# Swaps in a minibinder against a Mycobacteriales DNA ligase

The target is an ATP-dependent DNA ligase from Mycobacteriales, or possibly one domain of it.

Target sequence: MADHDVRFSASRVRVAGIDFEFDVAIDGRTLGTLYVSEGNLQWRPKHGQKRIPISWKEFAEWAES

Starting binder: DPNDDERARLDGTDEDGVSFSIRIYQSRDDPNRWRLRLRKDDGSAARYVYANSLEKAYFFAILGLADLAAPAIPAGQTTNFDFNGPLTVSAKRS

The two are predicted to dock like this:
């Protein structure tokens, strides 16, 4: 059961070179920051100093597993 | 679906005044079965995204938010999105 809508959403976010930052909290506790850009995703855990790059291919493979 | 629990929801309006919504459901019969409903009141049909874990559902919701609400995230400002559940997202354009 592939999640083809995930690929569609990622494609739309890649348009026009606009970058987004999403600070994510679950149950009131900050989890980290998701950075969305045309070329990739990046994740920075709450206490991490560096962003962990995630290619769109890596994300799609994870989403489909 | 009567076997799905709504675990999170977000309602909002983009800069053009178009309403959008995200709903996140978890199956009672299979806790690893998640369904997201993404909708925009622009005449388009609702879209459905399926996930096999909580983490996937939340990240799919964030990407859906980027897709549906990009015009609602002004440059240089932080916009808070509360999914009326466990997920809260603060968004800004870089």
């Amino acid at each position: 059961m592939a999640d083809h809508d995930v690929r569609f959403s990622a494609s739309r976010v890649r348009v026009a070179g606009i970058d987004f930052e999403f600070d994510v909290a679950i149950d009131g506790r900050t989890l980290g920051t998701l950075y969305v850009s045309e070329g990739n995703l990046q994740w920075r855990p709450k206490h991490g100093q560096k962003r962990i790059p995630i290619s769109w291919k890596e994300f799609a493979e994870w989403a489909e597993s | 679906d009567p076997n799905d629990d709504e675990r999170a929801r977000l309602d909002g309006t983009d800069e053009d005044g178009v309403s959008f919504s995200i709903r996140i459901y978890q199956s009672r019969d299979d806790p690893n079965r998640w369904r997201l409903r993404l909708r925009k009141d622009d005449g388009s049909a609702a879209r459905y995204v399926y996930a096999n874990s909580l983490e996937k559902a939340y990240f799919f919701a964030i990407l859906g938010l980027a897709d549906l609400a990009a015009p609602a995230i002004p440059a240089g400002q932080t916009t808070n999105f509360d999914f009326n559940g466990p997920l809260t997202v603060s968004a800004k354009r870089s």

All structures and binding changes here are computed predictions, not experimental observations.

## Arginine 47 to valine, leucine 87 to phenylalanine

Do these swaps make a better, worse or equivalent binder compared with the parent, the best design so far? A far worse one, by prediction.

In the parent, strand residue Arg47 rests against the target's Phe8, while Leu87 only grazes target Val24, Ala25 and Ile26. The mutant cannot be placed reliably on the target. Lost packing at 47 or crowding at 87 could be responsible.

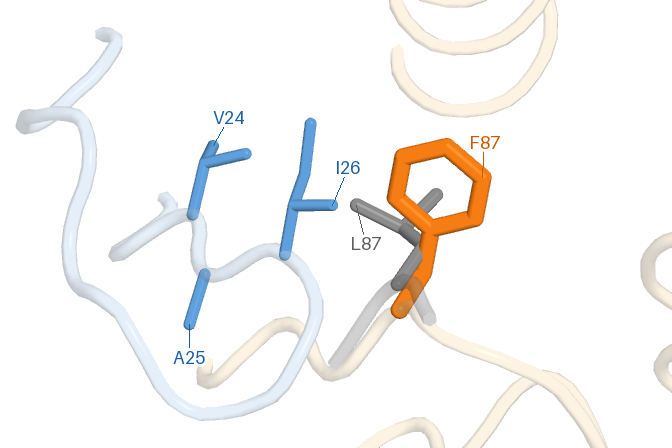
Leucine 87 to phenylalanine near target Val24, Ala25 and Ile26, with the old side chain gray, the new one orange and target residues blue. Throughout, dashed lines are the polar contacts of just the one model drawn; some don't hold up in repeat predictions, and the text doesn't count them.

## Glutamate 55 to histidine, phenylalanine 59 to tyrosine

What is the verdict on these helix swaps: tighter, looser or the same binding? About the same is predicted, and the parent stays.

Binder position 55 skims the target's Trp62 with either side chain. Tyr59 keeps the old ring's contact with target Trp43 but loses Leu34, while binder Leu38 picks up target Phe8. Keeping an aromatic ring may be why so little changes.

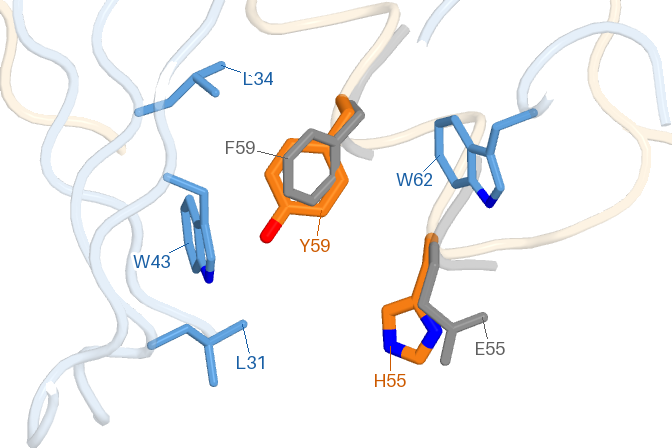
Phenylalanine 59 to tyrosine and glutamate 55 to histidine, with target Leu31, Leu34, Trp43 and Trp62.

## Lysine 56 to valine, isoleucine 73 to leucine

How does this pair affect recognition of the target? Recognition is predicted to suffer.

The parent's helix residue Lys56 lies against target Trp62 and Ala63, hydrogen bonding to the Trp62 backbone and to Ser65. Its loop residue Ile73 meets target Phe20. The mutant has no dependable pose. Valine's side chain cannot form those bonds, a plausible cause, though the loop swap may contribute.

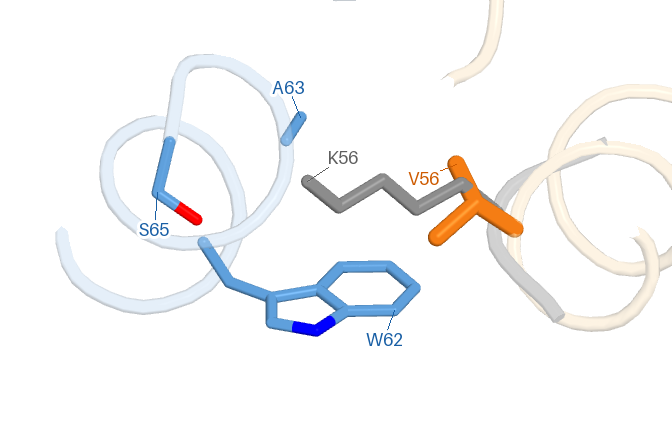
Lysine 56 to valine, laid onto the parent's pose beside target Trp62, Ala63 and Ser65.

## Isoleucine 73 to phenylalanine, leucine 87 to tryptophan

Is this mutant a better binder, a worse one or equivalent? It is predicted to be far worse.

Rings replace both Ile73, which sits against target Phe20, and Leu87, which lightly brushes target Val24 to Ile26. No convincing complex emerges. Position 87 has now been enlarged twice with the same result, suggesting that light contact need not mean spare room.

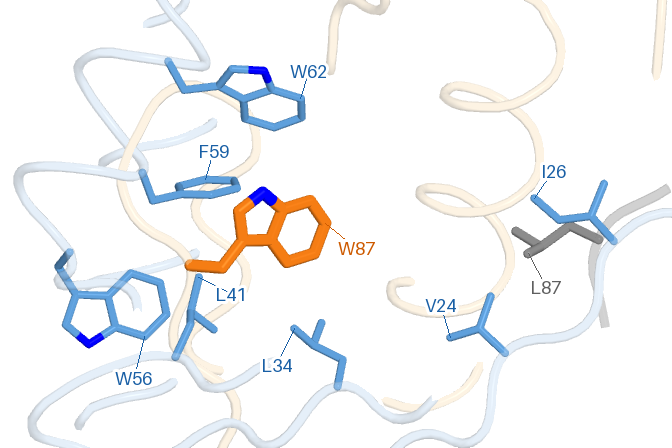
Leucine 87 to tryptophan, laid onto the parent's pose among target residues including Val24, Ile26, Leu34 and Trp62.

## Aspartate 67 to leucine, threonine 88 to valine

Tighter, looser or the same with these nonpolar replacements? Modelled binding is looser.

On the binder's helix, Asp67 forms a salt bridge with target Arg12. Leu67 holds no lasting contact, and binder Arg47 also leaves target Phe8. Val88 preserves the strand's backbone hydrogen bond to target Ala25, so the missing charge pair seems the likelier cause.

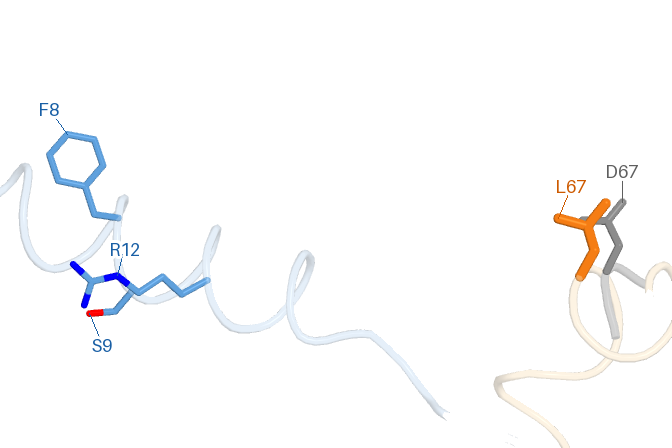
Aspartate 67 to leucine, with target Phe8, Ser9 and Arg12.

## Glutamate 55 to arginine, leucine 65 to phenylalanine, alanine 91 to glutamate

What happens to recognition with these swaps? It suffers badly in the prediction.

In the parent, helix residue Leu65 and strand residue Ala91 both press on target Phe22, while Glu55 hardly reaches target Trp62. The mutant's placement is uncertain. Extra bulk and a carboxylate may spoil the nonpolar fit around Phe22, but the charge reversal at 55 could matter too.

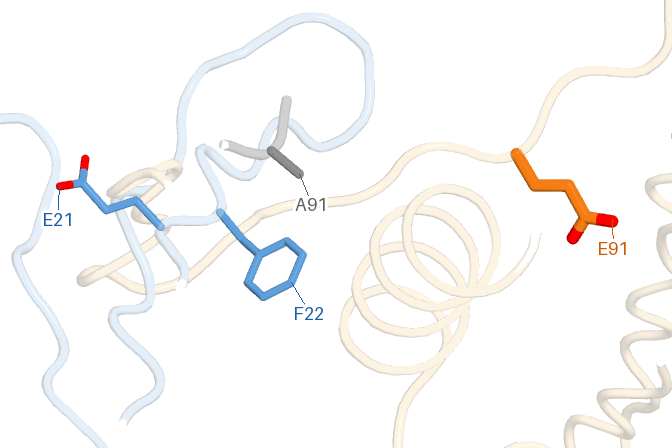
Alanine 91 to glutamate, laid onto the parent's pose beside target Glu21 and Phe22.

## Valine 49 to leucine, tyrosine 58 to alanine, threonine 88 to valine

How does this mutant rate: better, worse or equivalent? It is computed to be a worse binder.

Removing the ring of helix residue Tyr58 leaves little contact with target Ile26, although binder Leu54 now packs there. On a strand, Leu49 meets target Asp5 more faintly than valine does, and Val88 keeps the backbone bond to target Ala25. Thinner packing may explain the decline, though Val88 appears in both this mutant and an earlier weaker one.

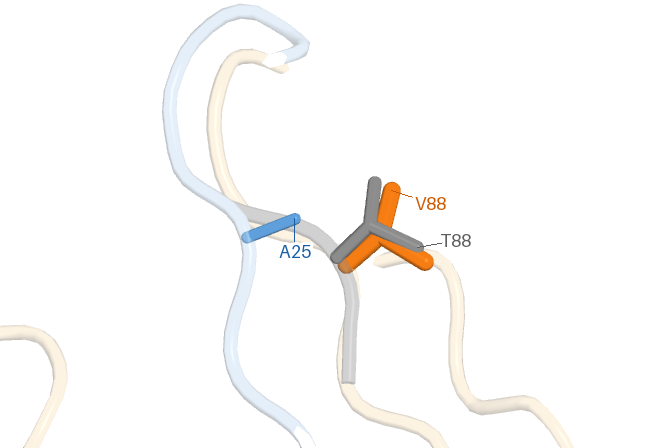
Threonine 88 to valine, with target Ala25.

## Proline 86 to glycine, threonine 88 to leucine

Does binding come out tighter, looser or the same? Tighter, as modelled, and this mutant becomes the parent.

Loop position 86 and strand position 88 retain their backbone hydrogen bonds to target Asp27 and Ala25, respectively. Farther away, binder Lys56 gains a bond to the backbone of target Ser65. Flexible glycine might let the paired strands settle more comfortably, but neither swap is tested alone.

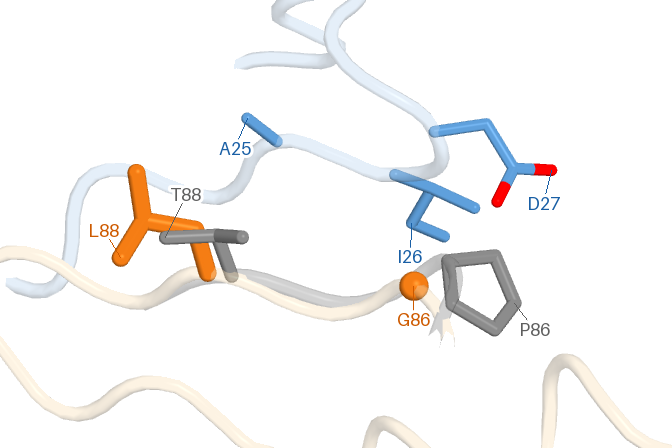
Proline 86 to glycine and threonine 88 to leucine, with target Ala25, Ile26 and Asp27.

## Tyrosine 50 to arginine, glutamate 55 to aspartate

How well does the binder recognise the target after these swaps? Less well, the prediction says.

In this parent, Glu55 leans on target Trp62, which the shorter aspartate scarcely reaches. Strand residue Tyr50 grazes target Asp5, but arginine forms no persistent contact despite its complementary charge. Either loss may contribute.

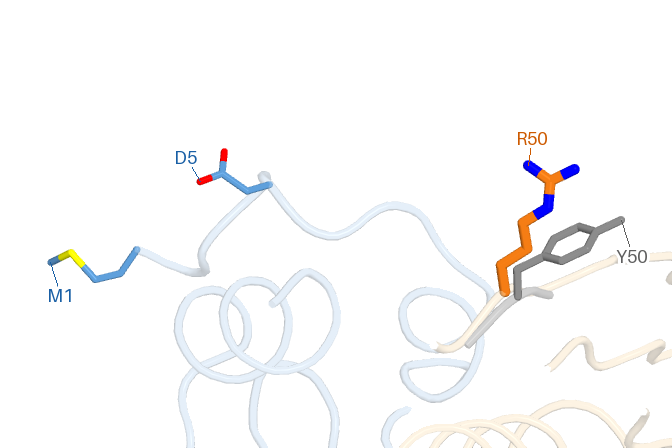
Tyrosine 50 to arginine, with target Met1 and Asp5.

## Aspartate 67 to tyrosine, leucine 87 to phenylalanine

Do these rings give a better, worse or equivalent binder? A far worse one is predicted.

Tyrosine removes the charge that pairs binder Asp67 with target Arg12, and phenylalanine again adds bulk near target Val24 to Ile26. No trustworthy pose results. That is true of every mutant with a ring at 87, which points toward crowding without isolating it.

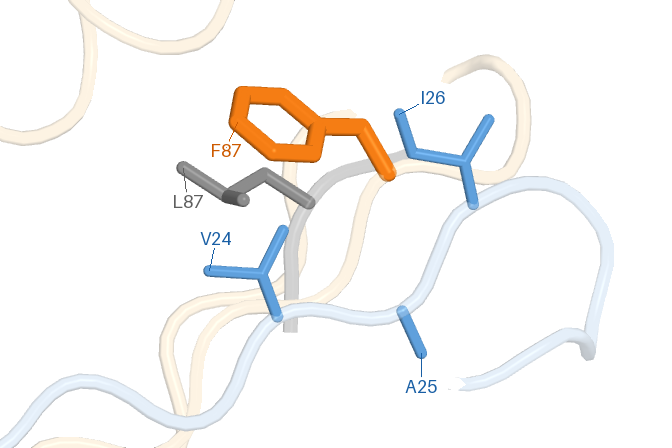
Leucine 87 to phenylalanine, with target Val24, Ala25 and Ile26.

## Arginine 47 to glutamine, leucine 63 to tryptophan, alanine 66 to isoleucine

What is the verdict here: tighter, looser or the same? Predicted binding is much looser.

On the parent's helix, Leu63 nestles against target Val13, Trp56 and Phe59, and Ala66 against target Phe20 and Phe22. The mutant sits differently: Trp63 meets target Val36, Leu41 and Trp56, while Ile66 meets Phe22 and Val36. Gln47 sheds a like-charge encounter with target Arg12 but also loses Phe8. The larger helix residues probably push the binder out of a snug fit.

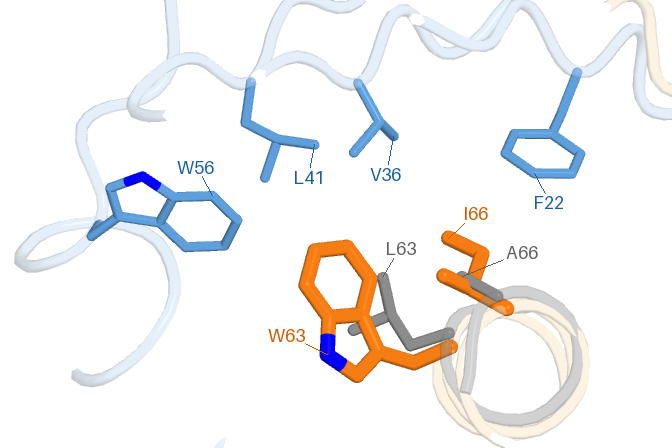
Leucine 63 to tryptophan and alanine 66 to isoleucine, with the parent laid onto the new pose beside target Phe22, Val36, Leu41 and Trp56.

## Arginine 47 to tryptophan, lysine 56 to threonine, serine 94 to lysine

What do these swaps do to recognition? Computed recognition falls sharply.

The parent uses Arg47 against target Phe8, Lys56 against target Trp62, Ala63 and Ser65, and the backbone of terminal Ser94 to bond with target Asp19. The mutant's pose is too uncertain to read. Threonine lacks lysine's reach and charge, which may account for part of the fall.

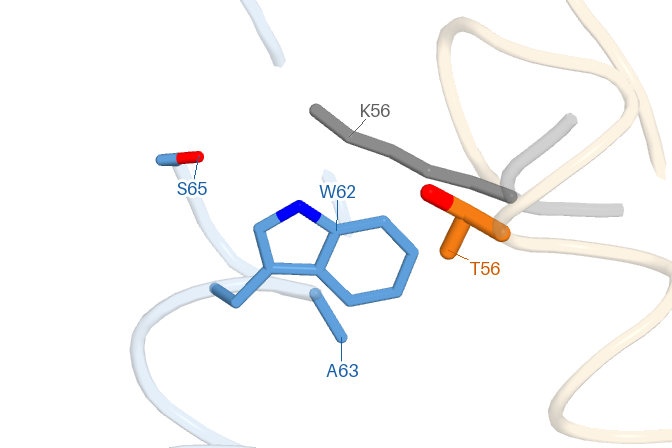
Lysine 56 to threonine, with target Trp62, Ala63 and Ser65.

## Alanine 45 to proline, glutamate 55 to leucine

Better binder, worse binder or equivalent with this pair? Better, by prediction, and both swaps pass into the parent.

Where Glu55 rests on target Trp62, Leu55 lightly touches target Ile26, Leu31 and Trp62. That nonpolar patch may suit leucine better than a carboxylate. Binder position 45 has no regular target contact before or after, although proline could help by stiffening its loop.

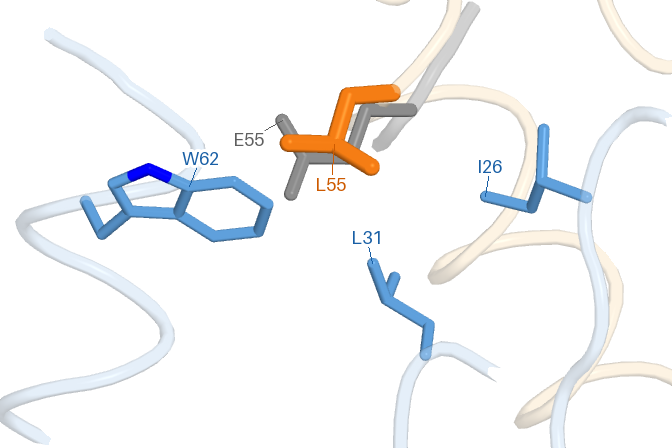
Glutamate 55 to leucine, with target Ile26, Leu31 and Trp62.

## Arginine 39 to alanine, lysine 40 to arginine

Is binding tighter, looser or the same after these strand swaps? It is expected to be about the same, so the parent is kept.

Neither position engages the target steadily in either design, which fits the outcome. Binder Ala70 loses its contact with target Phe20, at no evident cost.

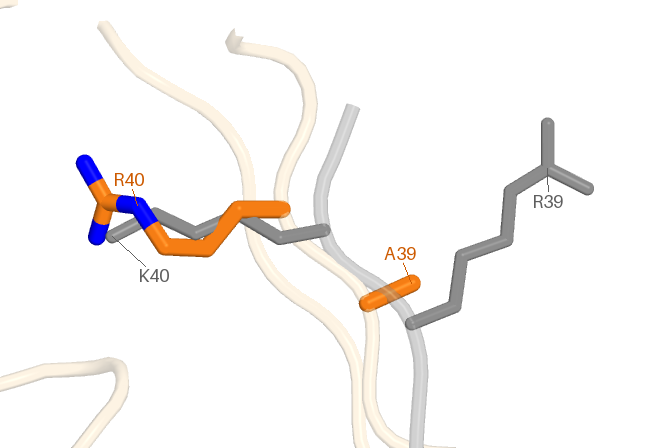
Arginine 39 to alanine and lysine 40 to arginine, with no target residue near enough to draw.

## Lysine 56 to glutamate, phenylalanine 59 to leucine, lysine 92 to glutamate

How does recognition respond to this combination? It is predicted to suffer greatly.

The parent's Lys92 forms a salt bridge with target Glu21, alongside packing and a backbone bond, so glutamate there could be repelled. Binder Phe59 contacts target Leu31, Leu34, Trp43 and Trp62, a patch leucine may fill poorly. Glutamate also cannot donate Lys56's hydrogen bonds to the target backbone. With no reliable pose, all three explanations remain open.

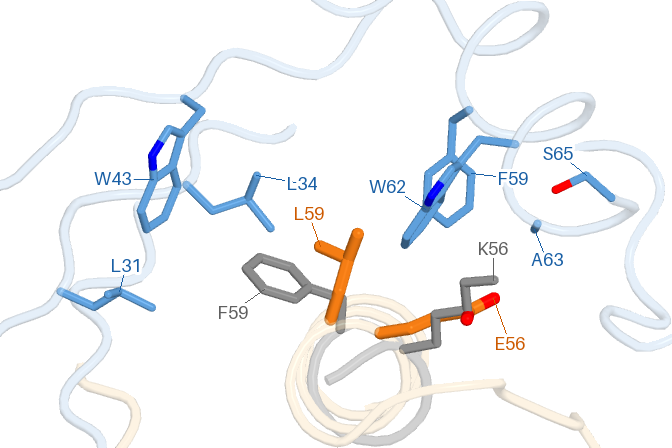
Phenylalanine 59 to leucine and lysine 56 to glutamate, with target residues including Leu34, Trp43, Trp62 and Ser65.

## Valine 49 to alanine, lysine 56 to phenylalanine, leucine 88 to isoleucine

Would this binder be better, worse or equivalent? Far worse, as computed.

In the parent, Val49 touches target Asp5 and Leu88 pairs with the backbone of target Ala25. The mutant finds no credible placement. Phenylalanine offers bulk but none of Lys56's hydrogen bonds to target Trp62 and Ser65. Every replacement of that lysine accompanies an uncertain pose, suggesting that its long, charged side chain matters.

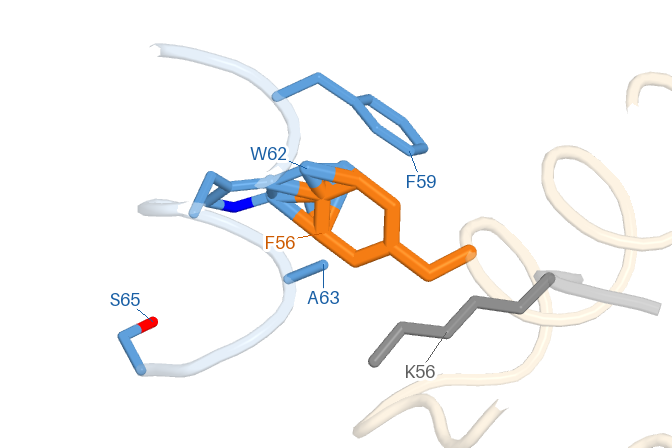
Lysine 56 to phenylalanine, with target Phe59, Trp62, Ala63 and Ser65.

## Serine 27 to aspartate, lysine 40 to arginine, leucine 68 to valine

Tighter, looser or the same for this mutant? Tighter in the prediction, and it becomes the parent.

These loop, strand and helix positions make no sustained target contact before or after. Elsewhere, binder Ser94 gains packing against target Glu21, binder Arg47 leaves target Phe8 and the like-charged Arg12, and binder Val49 leaves target Asp5. The contacts do not clearly explain the gain.

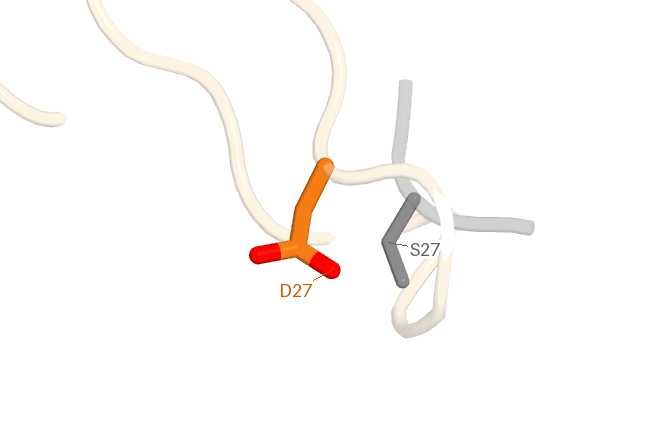
Serine 27 to aspartate, with no target residue close enough to show.

## Proline 45 to valine, aspartate 67 to tyrosine, serine 94 to leucine

What effect do these swaps have on recognition? Modelled recognition declines.

In this parent, Asp67 pairs with target Arg14, whereas tyrosine finds no stable partner. Leu94 keeps its backbone bond and adds packing on target Asp19, but binder Lys92 stops packing against target Glu21. Position 45 remains off the interface. Losing the salt bridge is a reasonable explanation, consistent with the other swaps at 67.

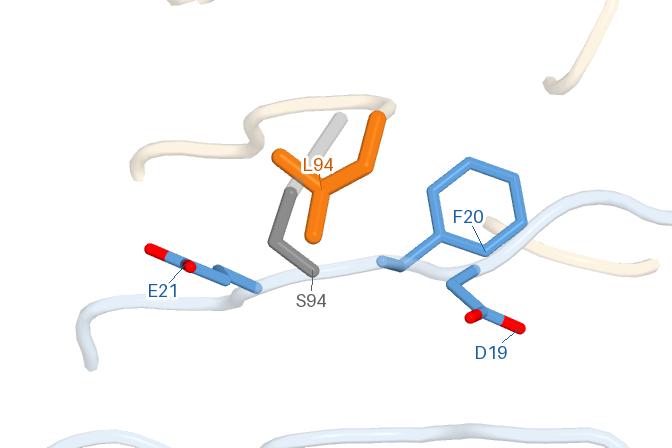
Serine 94 to leucine, with target Asp19, Phe20 and Glu21.

## Phenylalanine 59 to leucine, valine 89 to glutamate

Does this pair yield a better, worse or equivalent binder? The predicted binder is far worse, and the parent stands.

Binder Phe59 lies against target Leu34, Trp43 and Trp62, and strand residue Val89 against target Phe22. The mutant cannot be positioned with confidence. Losing the ring, putting a charge into nonpolar packing, or both could be the cause.

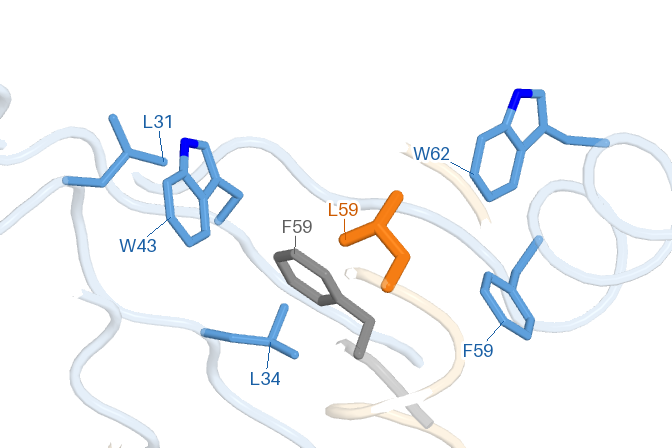
Phenylalanine 59 to leucine, with target Leu31, Leu34, Trp43, Phe59 and Trp62.

## What this target wants from a binder

The best design overall: DPNDDERARLDGTDEDGVSFSIRIYQDRDDPNRWRLRLRRDDGSPARYVYANSLLKAYFFAILGLADVAAPAIPAGQTTNFDFNGGLLVSAKRS

It carries serine 27 to aspartate, lysine 40 to arginine, alanine 45 to proline, glutamate 55 to leucine, leucine 68 to valine, proline 86 to glycine and threonine 88 to leucine. It is predicted to bind far better than the starting design, with a confidently modelled interface.

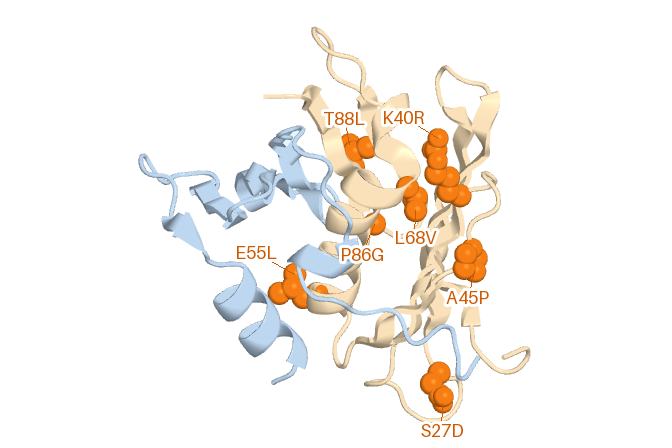
The whole final complex, with the target pale blue, the binder pale orange and side chains that differ from the start as orange spheres.

The predictions favor a binder that pairs a strand with the target and lays a helix across its nonpolar surface. Binder positions 86, 88, 90, 92 and 94 bond through their backbones to target Asp27, Ala25, Asp23, Glu21 and Asp19. Aliphatic binder residues Ile62, Leu65, Ala66, Val89 and Ala91 surround target Phe22, while Ile73 and Arg93 cover target Phe20.

Along the helix, they favor lysine at 56 for the backbone of target Trp62 and Ser65, and aspartate at 67 for a target arginine. Aromatic rings suit 58, against target Ile26, and 59, against target Trp43. Binder Phe60 and Leu63 supply nonpolar packing on the target's Phe59.

They disfavor replacing Lys56 or Asp67, adding rings at 87, enlarging 63 and 66 together, and placing glutamate at 89, 91 or 92. Because the swaps come in groups, each preference is an inference. The predicted gains come from changes at the edge of the interface or away from it, with the central side chains left intact.